# Fitting a nanobody to a STAS domain

The target is a STAS domain-containing protein from an unclassified Acidobacteriota bacterium, and its sequence may represent just one domain.

Target: MTNIGIKERRVEGVTILDADGQGRICLRFGASTVPLPKAVQSLLEEGQNHILLNLAGVTYIDADGLLELVSTWITLNENGGQIKVVHLTPKLRELMANTKVLTLFEVYENESQAVDSFGNCTFATAQ

Starting nanobody: QVQLQESGGGLVQPGGSLRLSCAASGFFSEYMIYRWYRQAPGEEREFVAFILTALGIYNYADSVKGRFTISRDNGKNTLYLQMNSLKPEDTAVYFCVAKNSRGSRSWGQGTQVTVSS

Predicted complex (target, then binder):
Amino acid sequence: MTNIGIKERRVEGVTILDADGQGRICLRFGASTVPLPKAVQSLLEEGQNHILLNLAGVTYIDADGLLELVSTWITLNENGGQIKVVHLTPKLRELMANTKVLTLFEVYENESQAVDSFGNCTFATAQ
Amino acid sequence: QVQLQESGGGLVQPGGSLRLSCAASGFFSEYMIYRWYRQAPGEEREFVAFILTALGIYNYADSVKGRFTISRDNGKNTLYLQMNSLKPEDTAVYFCVAKNSRGSRSWGQGTQVTVSS
């Protein structure tokens, strides 16, 4: 089964994780095979606590991948970080809704809006 | 630290059922994720199911969906895996796993399930 590859970039204090791939998943960060929850723990240790997961390139995630998303959310939520999602495909949105995983994430339709949400309009009290 | 002890494994004919139990004791956090994994001889551990009861989230591997049910008894701190319509390919050592909010994992010793005619 194919693993989803994740590439990191930074925009205005937000770490954006671009996921690309499909099939059965362990979400893998960078060139290595580090699972996503462990990768975000390292990002937190580096002081990166605003994480935006870009799922535009992902149409399917299996139960292992859903577990990794849940684990990632718990890691950030309990250690002073935030994770949000941008570009959730309709098929993936339905899957996440049916499994209740969707309830954990704020989902945005464009990156600029998502990036702005960490600092201001959604949670003016987040500072 | 959570400590885990599996039970309920055994020998069963194809089409049969077993209920695995995993007794949990020790220190618990609010967002505990409980999981079942299995490992057949010479193979890597395979995910079976997870449950996060605090948020009502659970799911299953495709290979067991519709046949297995994960649940948790709040009063006894016990995790269950109800396995129905068992097949020879379900033969494995089954492990329960708990993960607390700090990312530490605790594994049980495993319980053998054998499905043969």
């Amino acid at each position: 089964m194919t693993n989803i590859g994740i590439k990191e970039r930074r925009v205005e204090g937000v770490t954006i994780l671009d996921a690309d791939g499909q099939g059965r998943i362990c979400l893998r960060f960078g060139a290595s095979t580090v699972p996503l929850p462990k990768a975000v723990q390292s990002l937190l240790e580096e002081g990166q606590n605003h994480i935006l997961l870009n799922l535009a390139g992902v149409t399917y995630i299996d139960a292992d991948g859903l577990l990794e998303l849940v684990s990632t959310w718990i890691t950030l939520n309990e250690n002073g970080g935030q994770i949000k999602v941008v570009h959730l495909t309709p098929k993936l949105r339905e899957l996440m809704a049916n499994t209740k995983v969707l309830t954990l994430f704020e989902v945005y339709e464009n990156e600029s809006q998502a990036v702005d949400s960490f600092g201001n309009c959604t949670f003016a009290t987040a500072q | 630290q959570v400590q885990l002890q599996e039970s309920g494994g055994g020998l069963v004919q194809p089409g049969g059922s077993l209920r695995l139990s995993c007794a949990a004791s020790g220190f618990f956090s609010e967002y505990m994720i409980y999981r079942w994994y299995r490992q057949a001889p010479g193979e890597e551990r395979e995910f079976v199911a997870f449950i996060l009861t605090a948020l009502g989230i659970y799911n299953y591997a495709d290979s067991v969906k519709g046949r297995f049910t994960i649940s948790r008894d709040n009063g006894k701190n016990t995790l269950y895996l109800q396995m129905n319509s068992l097949k020879p390919e379900d033969t494995a050592v089954y492990f329960c796993v708990a993960k607390n909010s700090r990312g530490s994992r605790s594994w049980g010793q495993g319980t053998q399930v054998t499905v043969s005619s």

The site is mostly helical, with the target's hydrophobic L67, I74 and L104 lying among polar residues such as E78 and K100. Numbering runs sequentially along each chain, without an antibody scheme.

All structures and binding outcomes here come from prediction, not measurement. Each candidate is compared with the parent sequence, the best design so far.

## The CDR2 loop

What happens with L55F? The nanobody's L55 only grazes the target's W73 and L104.

Result: The mutation is computed to be unfavorable. The model cannot place this candidate reliably, so the cause is unclear.

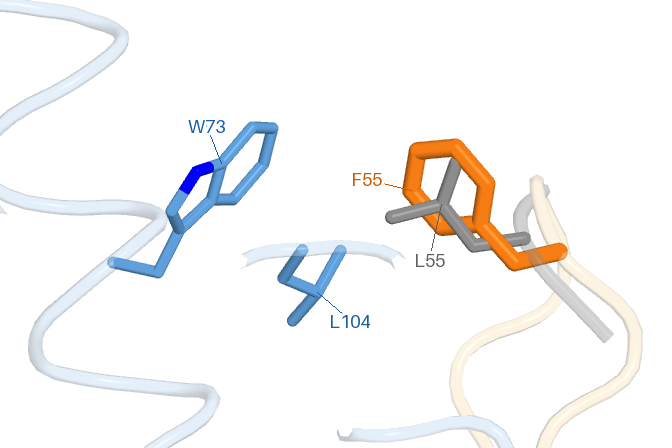
L55F overlaid on the parent's pose near W73 and L104, with the old side chain gray, the new one orange and target residues blue. The close-ups each come from a single predicted structure, whose polar contacts are dashed; the text counts only contacts that most of the models share.

How does Y58T fare? Y58 has no consistent contact with the target.

Result: It underperforms in silico. No dependable pose emerges, and there is no lost tyrosine contact to explain why.

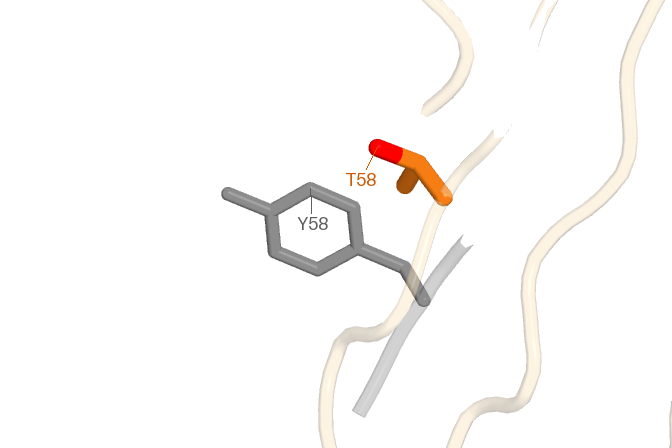
Y58T, with no target residue close enough to draw.

What about G56L? This glycine brushes the target's K100.

Result: The candidate is less likely to bind, by the model, and its placement is uncertain. Glycine allows backbone angles that leucine resists, which the loop may need.

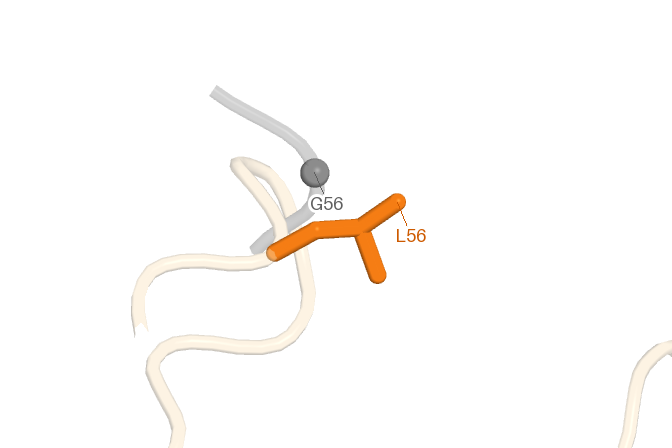
G56L, with no target residue within drawing range.

## Around the target's I74 and W73

Can methionine stand in at position 33? I33M replaces a CDR1 residue lying against the target's L67 and I74.

Result: The swap is predicted to destabilize the complex, leaving no reliable pose. Both side chains are hydrophobic, so isoleucine's compact, branched shape may be what matters.

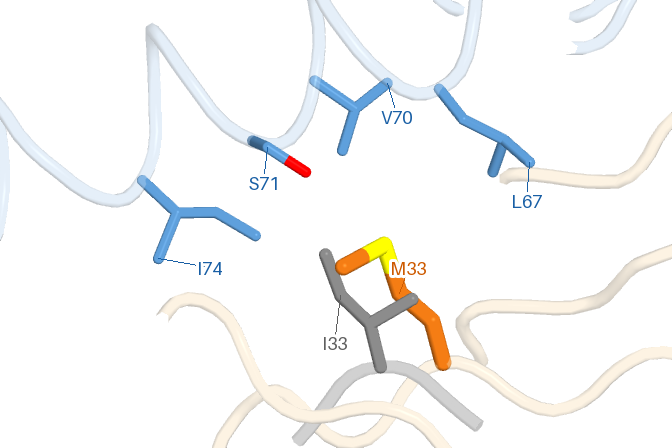
I33M beside L67, V70, S71 and I74.

What does L55I do? It moves the branch point of the leucine that skims the target's W73 and L104.

Result: This candidate underperforms in silico and is not convincingly docked. Branching nearer the backbone could strain the loop, though that is a guess.

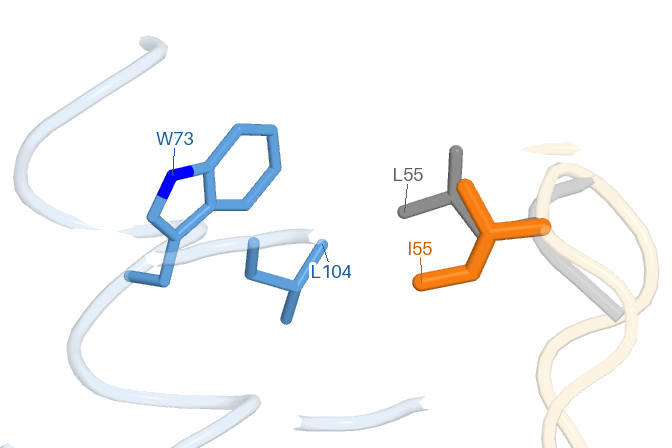
L55I overlaid on the parent's pose, near W73 and L104.

How about Y31F+L52K? Y31 rests on the target's I74 and E78, and L52 also leans on I74.

Result: The pair is computed to be unfavorable, with no trustworthy pose. A charged lysine against hydrophobic I74 is a plausible cost, but this candidate cannot separate the mutations.

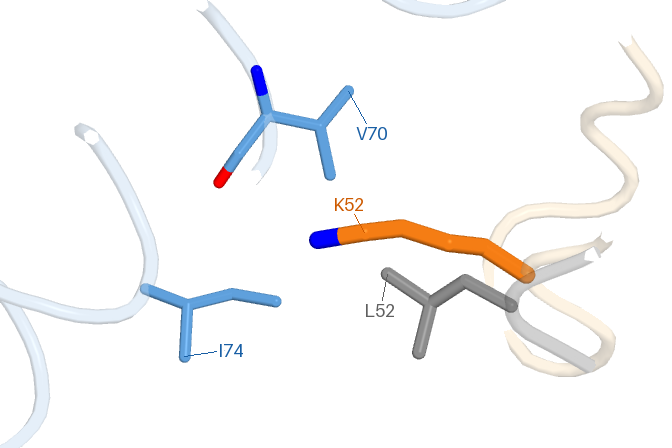
L52K overlaid on the parent's pose, beside V70 and I74.

## CDR3 and the target's E78

What follows from S101R? The nanobody's S101 sits against the target's E78 and hydrogen-bonds to it.

Result: Binding becomes less likely, by the model, which settles on no clear arrangement. Arginine can pair with glutamate, but it may be too long for this spot.

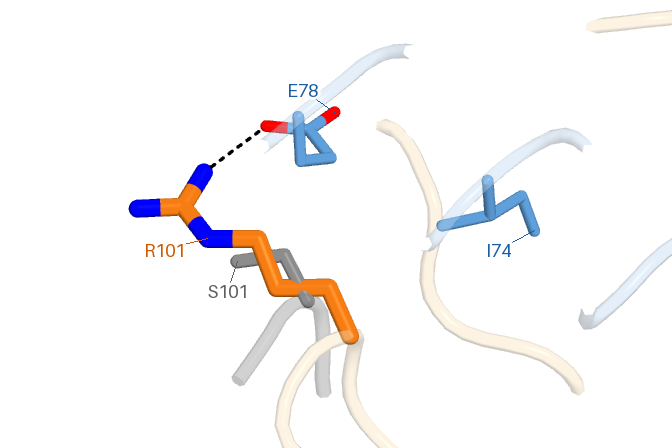
S101R near I74 and E78.

And S101L? Here a hydrophobic side chain replaces the serine bonded to E78.

Result: It is predicted to destabilize the complex, and the pose is unresolved. Leucine's side chain cannot hydrogen-bond. Together with the arginine outcome, this suggests a need for something small and polar.

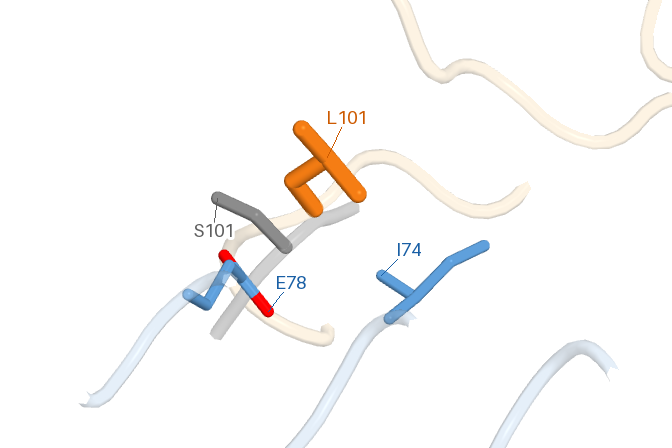
S101L near I74 and E78.

## From the target's A63 to L104

What comes of F50M+I57Q? F50 contacts the target's L67, while I57 nestles against K100, V101 and L104.

Result: The combination underperforms in silico and cannot be positioned with confidence. Losing a flat ring or putting a polar amide on a largely hydrophobic patch could each be responsible.

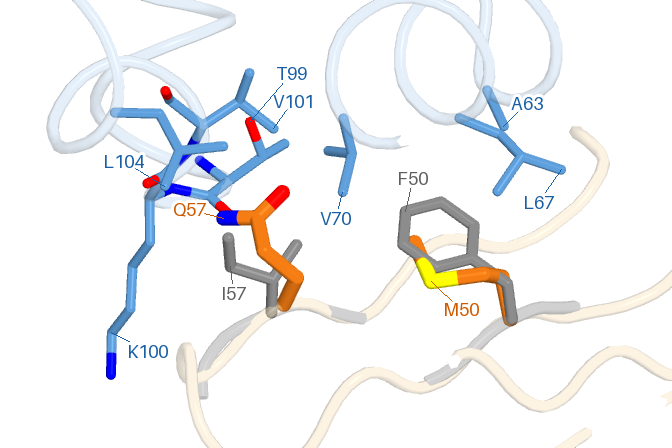
F50M+I57Q overlaid on the parent's pose, near L67, V70, K100, V101 and L104.

How does N59V turn out? The nanobody's N59 lies against the target's A63.

Result: The mutation is computed to be favorable, and this candidate becomes the parent sequence. V59 keeps A63 and also reaches T99. Valine probably suits the methyl groups of alanine and threonine better than a polar amide does.

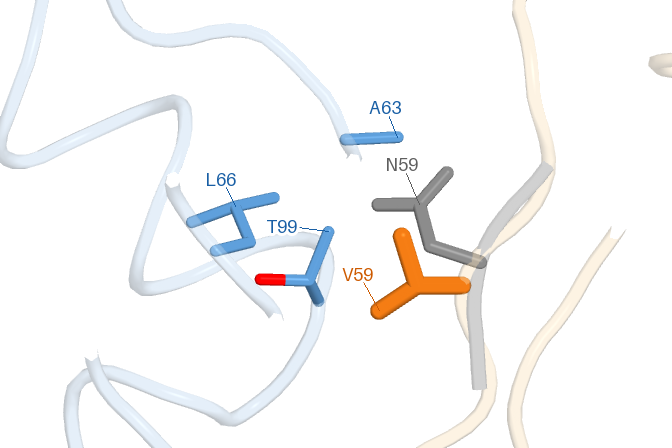
N59V with A63, L66 and T99.

What does F50L change? In the new parent, F50 spans the target's L66, L67 and V70.

Result: The candidate is far less likely to bind, by the model, and lacks a credible pose. Leucine is hydrophobic too, but probably cannot cover this surface as the broad ring does.

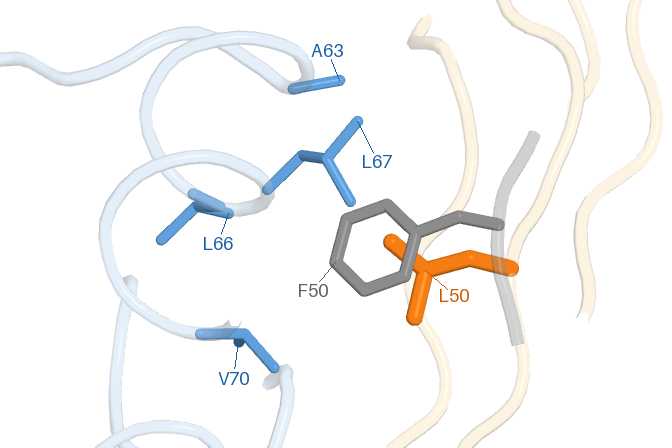
F50L facing A63, L66, L67 and V70.

Are leucine and isoleucine interchangeable in I33L+I57L? I33 now meets the target's L67, S71 and I74, and I57 meets V70, V101 and L104.

Result: The pair underperforms badly in silico, with no settled placement. Size and hydrophobicity hardly change, so shape probably matters at one or both positions.

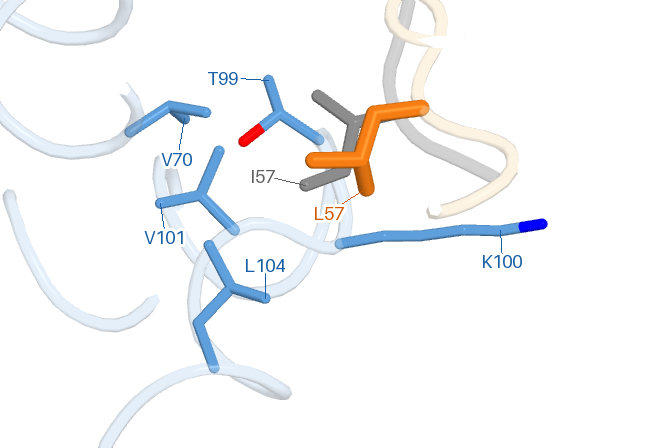
I57L near V70, K100, V101 and L104.

What happens with L55F+Y58T on the V59 parent? L55 now rests on the target's W73, while Y58 just grazes T99.

Result: Together they are predicted to stabilize the complex, and both enter the parent sequence. F55 contacts W73 and L104, T58 still grazes T99, and the nanobody's D62 gains a hydrogen bond to the target's Y60.

The larger ring may bridge the two hydrophobic side chains, though neither mutation can take sole credit. Each alone was unfavorable in the starting design, so their computed benefit seems to depend on V59, on each other, or both.

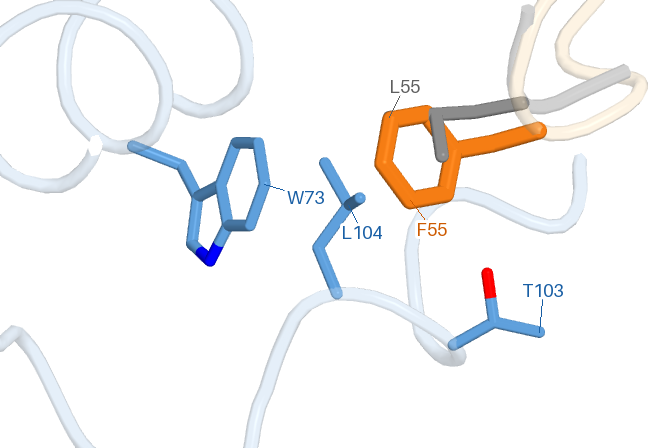
L55F beside W73, T103 and L104.

How does the interface respond to Y31R+I57D? Y31 touches the target's I74 and E78, and I57 sits among V70, K100, V101 and L104.

Result: This pair is computed to be strongly unfavorable, and no reliable pose remains. Opposite charges lie near both positions, but burying aspartate among hydrophobic residues is probably costly. Losing the ring at 31 may also contribute.

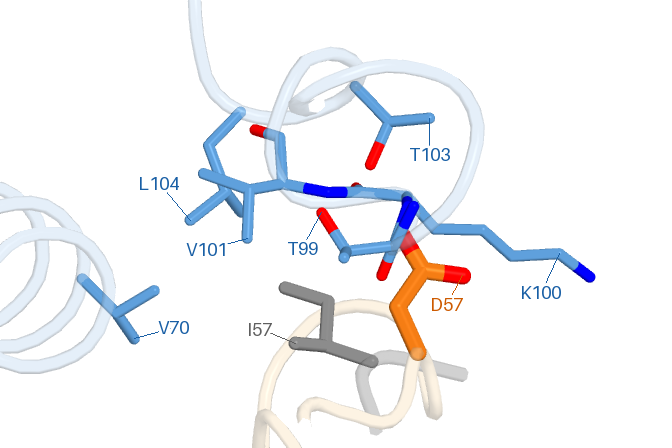
I57D overlaid on the parent's pose, near V70, K100, V101 and L104.

## The edges of the interface

What about T53P+G103K? Neither T53 in CDR2 nor G103 in CDR3 touches the target consistently.

Result: The candidate outperforms in silico and takes over as the parent sequence. Neither new residue makes a lasting contact, and the bond from D62 to the target's Y60 disappears, so contacts do not explain the gain. Proline and the loss of a glycine might stiffen the loops.

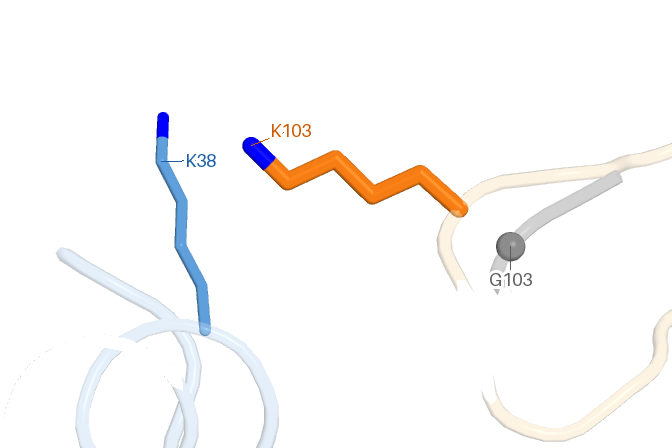
G103K with the target's K38.

What does Y31F do alone? Y31 now lies against the target's W73, I74 and E78.

Result: The predicted chance of binding is about the same, and the parent keeps Y31. F31 retains W73 and I74 but loses E78, suggesting that the hydroxyl matters little. That casts more suspicion on L52K in the earlier pair, although the parent was different.

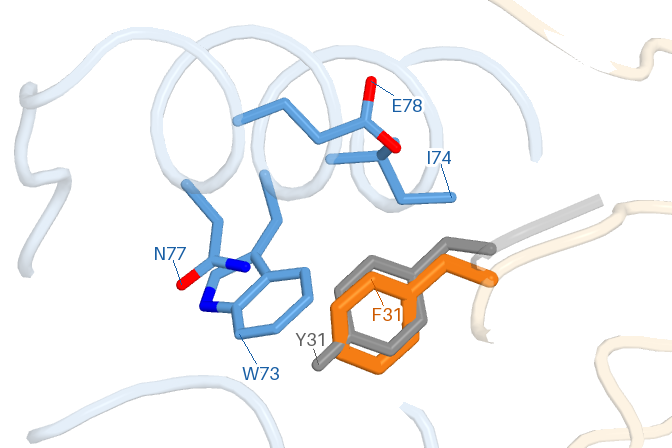
Y31F beside W73, I74, N77 and E78.

## What the target wants

The best design carries T53P+L55F+Y58T+N59V+G103K. It far outperforms the start in silico, and its predicted interface is moderately confident.

Final nanobody: QVQLQESGGGLVQPGGSLRLSCAASGFFSEYMIYRWYRQAPGEEREFVAFILPAFGITVYADSVKGRFTISRDNGKNTLYLQMNSLKPEDTAVYFCVAKNSRKSRSWGQGTQVTVSS

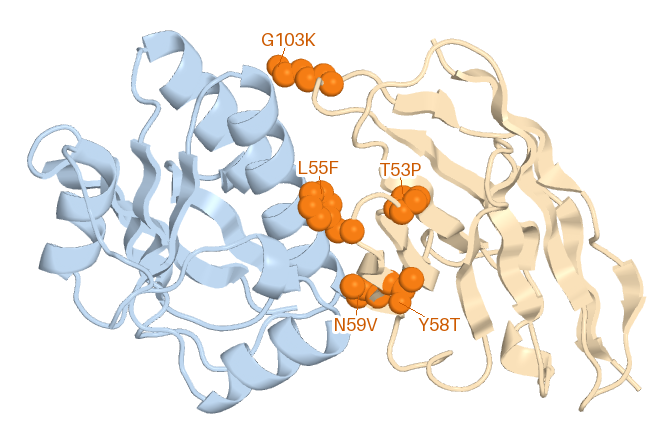
The final complex, with the target pale blue, the nanobody pale orange and side chains that differ from the start as orange spheres.

The predictions favor a closely fitted hydrophobic surface. They favor the nanobody's aromatic F50 over the target's L66, L67 and V70, and branched isoleucines at 33 (against L67, S71 and I74) and 57 (against K100, V101 and L104). The nanobody's L52 adds cover on I74, while R35 on L67 and F47 on A63 remain untested.

Around that core, the model prefers a small hydrophobic valine at 59, facing the target's A63, L66 and T99. Phenylalanine at 55 suits W73 and L104 when accompanied by T58 and V59. Either tyrosine or phenylalanine serves at 31, and the small, polar S101 supplies a hydrogen bond to the target's E78.

The predictions argue against larger side chains at 56 and 101 and against replacing the ring at 50. On evidence from paired mutations, they also discourage charge at 52 and polar or charged residues at 57. Even swaps between similar hydrophobic residues call for care, because shape appears to count here as well as chemistry.